How can a binder grip a surface where greasy side chains lie among charged ones? This site, on a MarR-family DNA-binding transcriptional regulator from Aquimonas, mixes leucine, valine and proline, which favor burial, with glutamate, lysine and arginine, which need water or a polar partner.

The target sequence: MSKRKAEAAANEAADLQAGEMPAGTSRLDELLGLSLRRAESAASEVLAAQLNAHDSTPTRMMALMIVAERPGLKLVDLARALGIARSGAVVLVDELENRGQVKRRPMPGDRRAHSLVATPRGLKVLEKLVDVAKASDDKVFEVLGPRDRQTLLKLLSKIAPLPAA

The starting nanobody: QVQLVESGGGSVQAGGSLRLSCAASGSISYIIEMGWYRQAPGKQRELVAAIHFLGRIEYADFVKGRFTISRDNAKNTVYLQMNSLKPEDTAVYYCKALVYDDDDDDDYYTYWGQGTQVTVSS

Predicted complex (target, then binder):
């Protein structure tokens, strides 16, 4: 229900903008950017519901994953990687630390900066959440065979490559 | 209390291949990362390849697709397949692991192997 409402709203917004575009504009379902947004909205709804059932959110899971992949990462770098303000990263780290999943450590040479590390509990939680995310992908992308899903991942990685460590 | 044992080093002609292995043993709660570093005489130890516990892999620029890192989680073992070897690859290759050795400790520790010699002749 809400997934289809979100798709309808996105299509209506694109139609409104198309009213100001040059003649010969392609149909909305032939525009890659809008098609990606519709697909992301559908996938995101399912993922968030599954993660909420495991006491997490997509953003908190992403934060935990980044910290786990980069032991010693500074909080400012986490905020940058998530594309959020530093204050939002502080809230996420507090939530993770209160759950025993991440710990702040003082940095040598800069007492006001803290490095972040995932704890063994956090790593075990993250393994479970990765399984949940894979199950969410299986549900959302069921209409794609395994080969098409691999091709899609490759294409997405070309247009949005993961940053270098 | 964690030990890393490398094997598979040796001598090979330029263009040849070697496969290094590193097994971790001891009191291991969680392995965060395992990898390979190398040190040639008179040079600093440098990263060759690393694999993170979620499967993300990093290679040094000089690898240029010639080396492949992989792991067997059941054996706590990491492998480095080295193809198209060059004389400049001659070095001692060290295994590195980033490990929690206690579930209740929030600190991780770096462990190093003793190193295995790789020699590539022209």
């Amino acid at each position: 229900m809400s997934k289809r409402k979100a798709e309808a709203a996105a299509n209506e917004a694109a139609d409104l903008q198309a009213g100001e575009m040059p003649a010969g504009t392609s149909r909305l379902d032939e525009l890659l950017g809008l098609s990606l947004r519709r697909a992301e909205s559908a996938a995101s709804e399912v993922l968030a519901a599954q993660l909420n059932a495991h006491d997490s959110t997509p953003t908190r899971m992403m934060a935990l994953m980044i910290v786990a992949e980069r032991p010693g990462l500074k909080l400012v770098d986490l905020a940058r990687a998530l594309g959020i303000a530093r204050s939002g990263a502080v809230v996420l780290v507090d939530e993770l630390e209160n759950r025993g999943q991440v710990k702040r450590r003082p940095m040598p040479g800069d007492r006001r900066a803290h490095s972040l590390v995932a704890t063994p509990r956090g790593l075990k939680v993250l393994e479970k959440l990765v399984d949940v995310a894979k199950a969410s992908d299986d549900k959302v992308f069921e209409v794609l065979g395994p080969r098409d899903r691999q091709t899609l991942l490759k294409l997405l990685s070309k247009i949005a490559p993961l940053p270098a460590a | 209390q964690v030990q890393l044992v490398e094997s598979g080093g040796g001598s090979v002609q330029a263009g040849g291949s070697l496969r290094l292995s590193c097994a971790a043993s001891g009191s291991i709660s969680y392995i965060i990362e395992m990898g390979w570093y190398r040190q040639a005489p008179g040079k600093q130890r440098e990263l060759v390849a690393a694999i993170h516990f979620l499967g993300r892999i990093e290679y040094a620029d000089f690898v240029k697709g010639r080396f492949t890192i992989s792991r067997d989680n059941a054996k706590n073992t990491v492998y480095l397949q080295m193809n198209s070897l060059k004389p400049e690859d001659t070095a001692v290759y060290y295994c590195k692991a980033l490990v929690y050795d206690d579930d209740d400790d929030d600190d991780y520790y770096t462990y190093w192997g003793q190193g295995t010699q790789v020699t590539v002749s022209s």

Numbering runs sequentially along each chain, not by an antibody scheme. All structures and outcomes here are predicted rather than measured, and real binding may differ.

At the start, the binder's Y30 in CDR1 and F53 and L54 in CDR2 lie against the target helix bearing L123, while its H52 and R56 meet target E69. In CDR3, Y100 hydrogen-bonds to the backbone of target A118, and several aspartates face basic target residues.

Problem: Suppose D103T were present. Would the nanobody be predicted to bind more poorly?

Solution: No, it is predicted to bind about as well as before. In CDR3, D103 forms a salt bridge with target K124, whereas threonine finds no lasting partner. The bridge seems dispensable, though new contacts elsewhere may compensate. We keep the starting design.

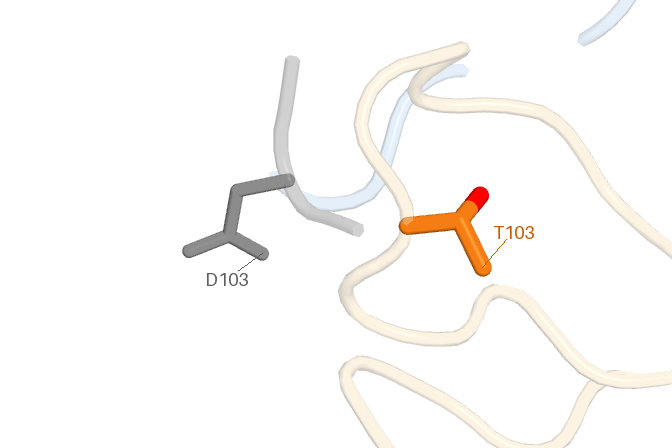
D103T, with the old binder laid onto the new pose, shows the old side chain in gray and the new in orange, with no target residue (blue in close-ups) near enough to draw. Each close-up shows one of several predicted models, with close polar atoms joined by dashes; the text follows the consensus of the predictions, so the two can differ.

Problem: Would you expect D101T to destabilise the complex?

Solution: No, its predicted stability stays about the same. Neither side chain at this CDR3 position keeps in touch with the target, which probably explains the indifference. The starting design stays.

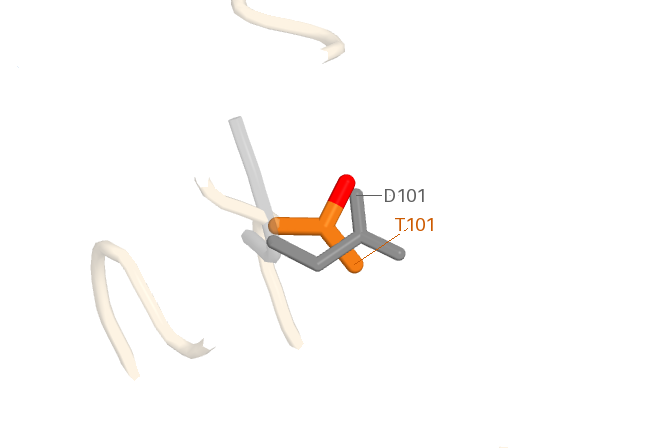
D101T is shown with no target residue close enough to draw.

Problem: Does the Y108F variant retain, exceed or fall short of the starting design's predicted binding?

Solution: It exceeds it. The CDR3 tyrosine rests on target P71 and V117, and phenylalanine rests on target R105 and V117. Removing the hydroxyl may let the loops settle differently: binder I32 now reaches target P71, and binder Y30 trades target E127 for P120. This becomes the best design so far.

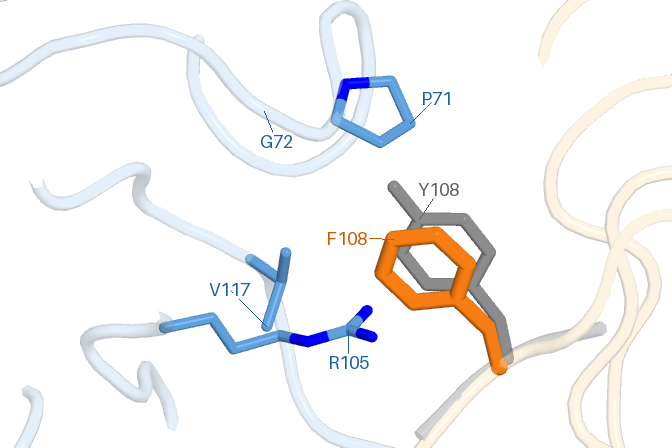
Y108F is shown with target P71, G72, R105 and V117.

Problem: Does predicted binding rise after H52I?

Solution: No, it falls steeply, and the change is dropped. In the best design so far, this CDR2 histidine hydrogen-bonds to the backbone of target E69. Isoleucine cannot, and its branched shape may fit badly where a flat ring sat. The variant has no reliable placement, so we cannot separate these explanations.

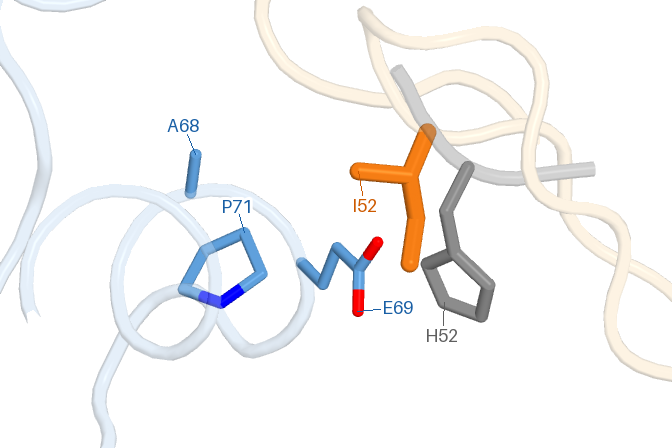
H52I is shown with target A68, E69 and P71.

Problem: Is the variant with L54V and D105Y predicted to be the better binder?

Solution: No, it is predicted to be far worse, and we discard it. Binder L54 nestles among target M65, E69, L126 and V130, while D105 in CDR3 only grazes target P120. Valine may be too short for that hydrophobic patch, but the variant's position is uncertain and the new tyrosine could share the blame.

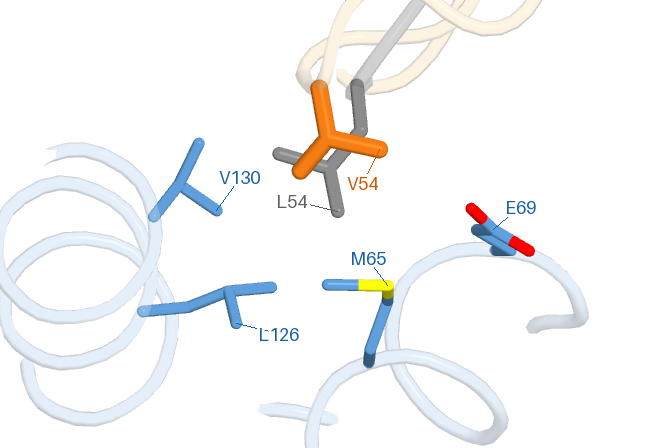
L54V is shown with target M65, E69, L126 and V130.

Problem: Suppose F53A and L98W were both present. Would this be a poorer binder?

Solution: Yes, a much poorer one is predicted. Binder F53 covers target L123 and E127, and L98 in CDR3 leans on target P71. No dependable bound arrangement emerges after the changes. Alanine may leave a gap, tryptophan may crowd the proline, or both. Neither is kept.

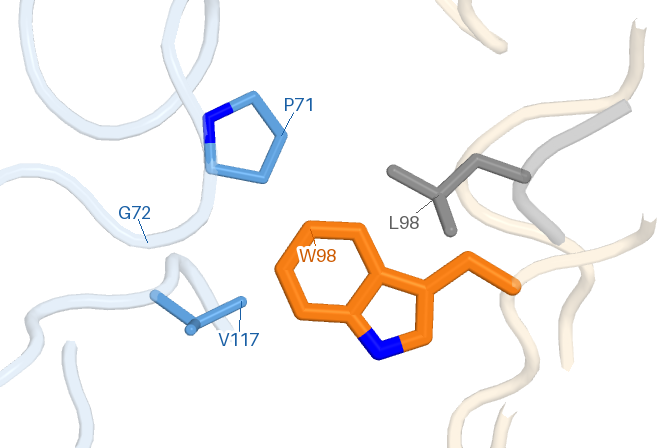
L98W is shown with target P71, G72 and V117.

Problem: Would you expect D107R to destabilise the complex?

Solution: Yes, severe destabilisation is predicted, and the binder can no longer be placed with confidence. D107 in CDR3 forms a salt bridge with target R105. Arginine would bring positive charge toward both R105 and K103 of the target, plausibly turning attraction into repulsion. The aspartate stays.

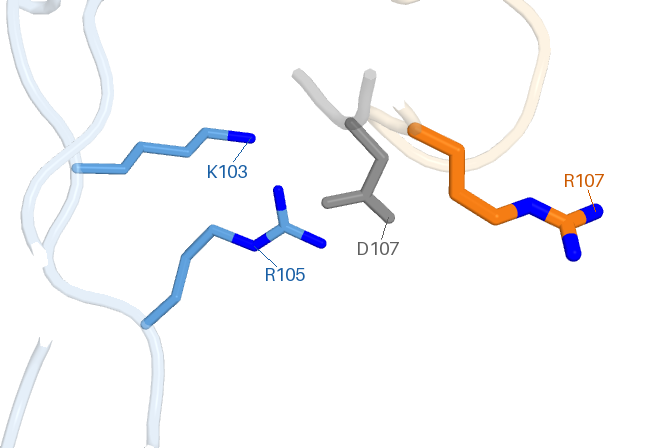
D107R is shown with target K103 and R105.

Problem: With Y30F and F53L, does the variant retain, exceed or fall short of the predicted binding of the best design so far?

Solution: It falls far short and is set aside. Binder Y30 lies across target P120, L123 and K124, and binder F53 across target L123 and E127. Both changes look conservative, yet one removes a hydroxyl and the other an aromatic ring. Without a trustworthy structure, either loss could be responsible.

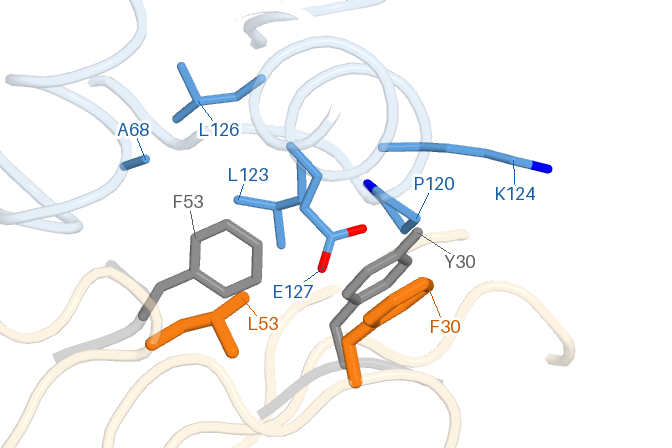
Y30F and F53L, laid onto the earlier design's pose, are shown with target A68, P120, L123, K124, L126 and E127.

Problem: Is the variant carrying I32L and D101T predicted to bind better?

Solution: Yes, it is predicted better. In CDR1, I32 touches target P71; leucine keeps that contact and adds target L123. Binder position 101 still has no steady partner. Since D101T alone made little difference earlier, leucine's reach across two nonpolar residues is the likelier cause. Both changes carry forward.

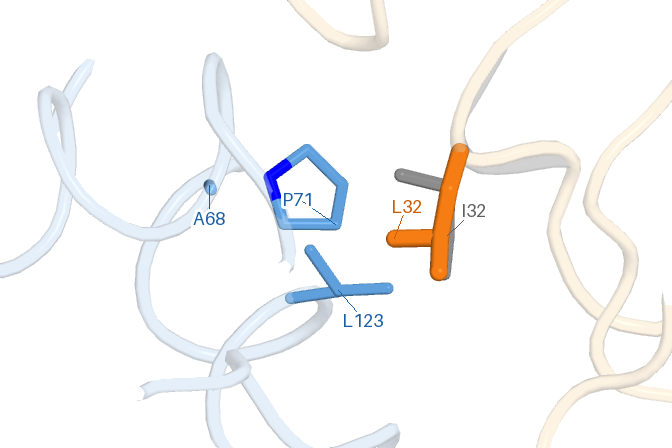
I32L is shown with target A68, P71 and L123.

Problem: Does predicted binding rise after Y30F and Y100H?

Solution: No, it drops sharply. Binder Y100 hydrogen-bonds to the backbone of target A118 and covers target T119, P120 and L123, a span that histidine may be too small to match. Binder Y30, against target P120, L123 and K124, again loses its hydroxyl. The variant's placement is too doubtful to assign blame, and both tyrosines stay.

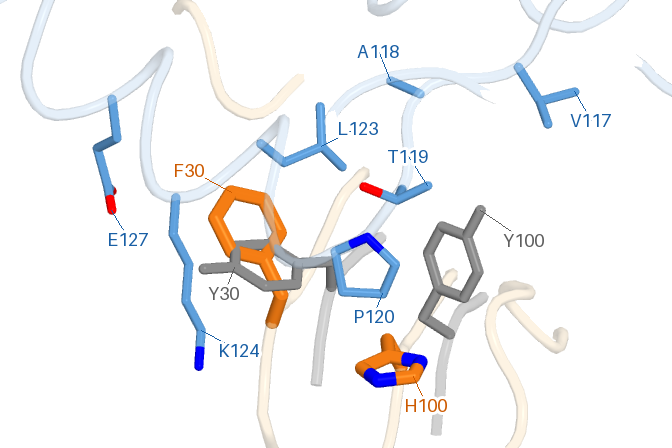
Y30F and Y100H are shown with target residues including A118, P120, L123 and K124.

Problem: Suppose we make Y100M and D106K. Would binding suffer?

Solution: Yes, it is predicted to suffer greatly, with no convincing bound position. Methionine lacks the ring and hydroxyl that binder Y100 brings to target A118 and its neighbors. Binder D106 has a backbone hydrogen bond with target K103, so lysine there could set like charges together. Either may hurt, and neither is kept.

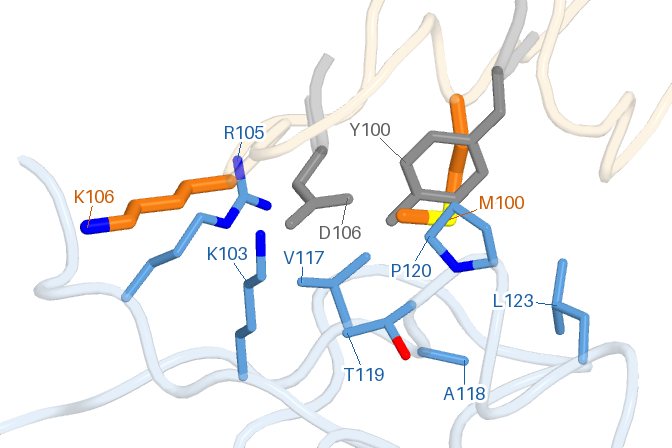
Y100M and D106K are shown with target residues including K103, R105, A118 and P120.

Problem: Would you expect L54F with F108G to destabilise the complex?

Solution: Yes, the modelled complex is much less stable, so we reject the pair. Binder F54 keeps leucine's contacts with target M65, E69 and L126 and adds V130. Glycine, however, gives up the hold of binder F108 on target R105 and V117 and may loosen CDR3. The larger F54 remains a suspect too, since neighboring binder H52 loses its hydrogen bond to target E69.

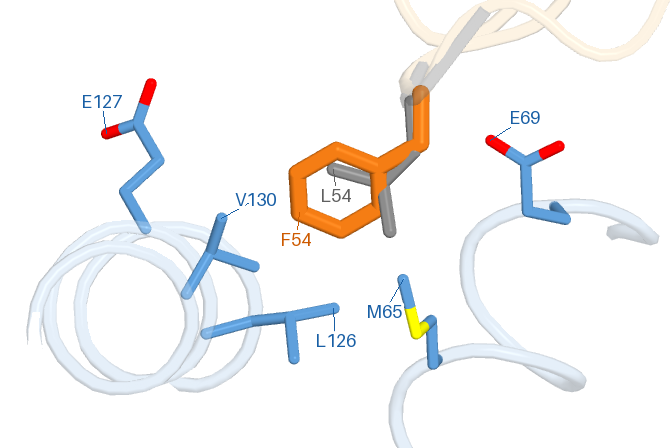
L54F is shown with target M65, E69, L126, E127 and V130.

Problem: Does the variant with H52Y and F108P match, exceed or fall short of the best design so far in predicted binding?

Solution: It exceeds it, and both changes carry forward. Binder Y52 gives up histidine's hydrogen bond but lies against target E69 and P71, so that bond is apparently not essential. Binder P108 keeps target V117 and releases target R105, which gains a salt bridge with binder D107. Proline may also stiffen CDR3, but we cannot credit either change alone.

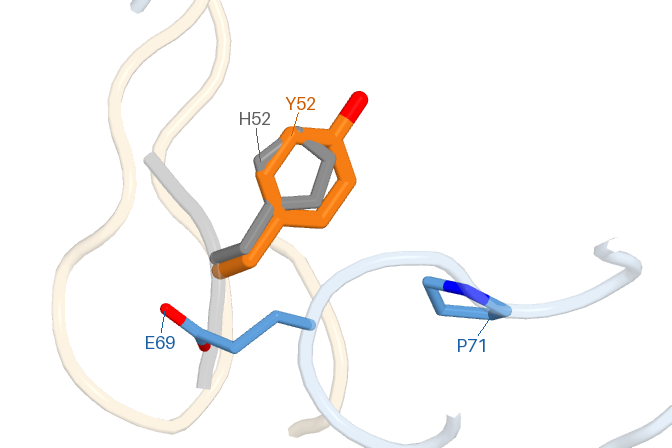
H52Y is shown with target E69 and P71.

Problem: Does predicted binding rise after E33P and V99I?

Solution: No, it falls, and neither change is kept. Neither original residue steadily touches the target. Proline in CDR1 now meets target P71, while I99 in CDR3 stays out of contact. Meanwhile binder Y52 loses target P71, and binder R56 trades its backbone hydrogen bonding with target E69 for a salt bridge. Disturbing CDR2 may cost more than the new contacts repay.

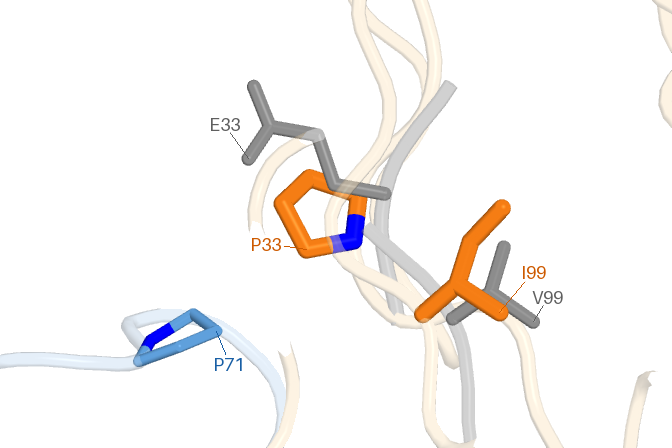
E33P and V99I are shown with target P71.

Problem: Is the D107E variant predicted to be the better binder?

Solution: No, it is predicted to be comparable. Both acids form salt bridges with target K103 and R105. Taken with D107R, this suggests that charge matters more than length here. We keep aspartate.

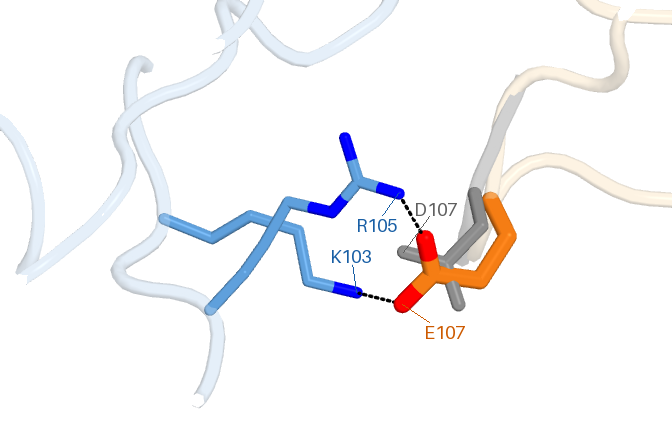
D107E is shown with target K103 and R105.

The best design overall carries I32L, H52Y, D101T and Y108P, the last by way of phenylalanine. It is predicted to bind far better than the start, with a confidently modelled interface.

Its sequence: QVQLVESGGGSVQAGGSLRLSCAASGSISYILEMGWYRQAPGKQRELVAAIYFLGRIEYADFVKGRFTISRDNAKNTVYLQMNSLKPEDTAVYYCKALVYTDDDDDDPYTYWGQGTQVTVSS

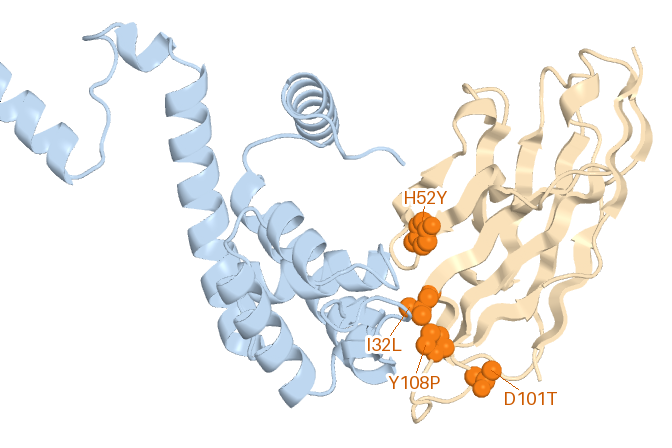
The whole final complex shows the target in pale blue, the binder in pale orange and the side chains that differ from the start as orange spheres.

What, then, does this target want? The predictions favor a nonpolar cover over target L123 and its neighbors, supplied by the binder's Y30, L32, F53, L54 and Y100, with Y100 also bonding to the backbone of target A118. Evidence for these side chains comes from paired changes, so their individual shares remain uncertain.

Around target E69 and P71, the predictions favor a flat ring at binder position 52, alongside the binder's L98 and hydrogen-bonding R56. They favor an acid of either length at binder 107, facing target K103 and R105, and phenylalanine or, together with Y52, proline at binder 108, against target V117. Binder positions 101 and 103 tolerate threonine. The predictions argue against positive charge facing the basic patch and against isoleucine at binder 52 and, less certainly, against glycine at 108 or trimming the side chains of the nonpolar cover.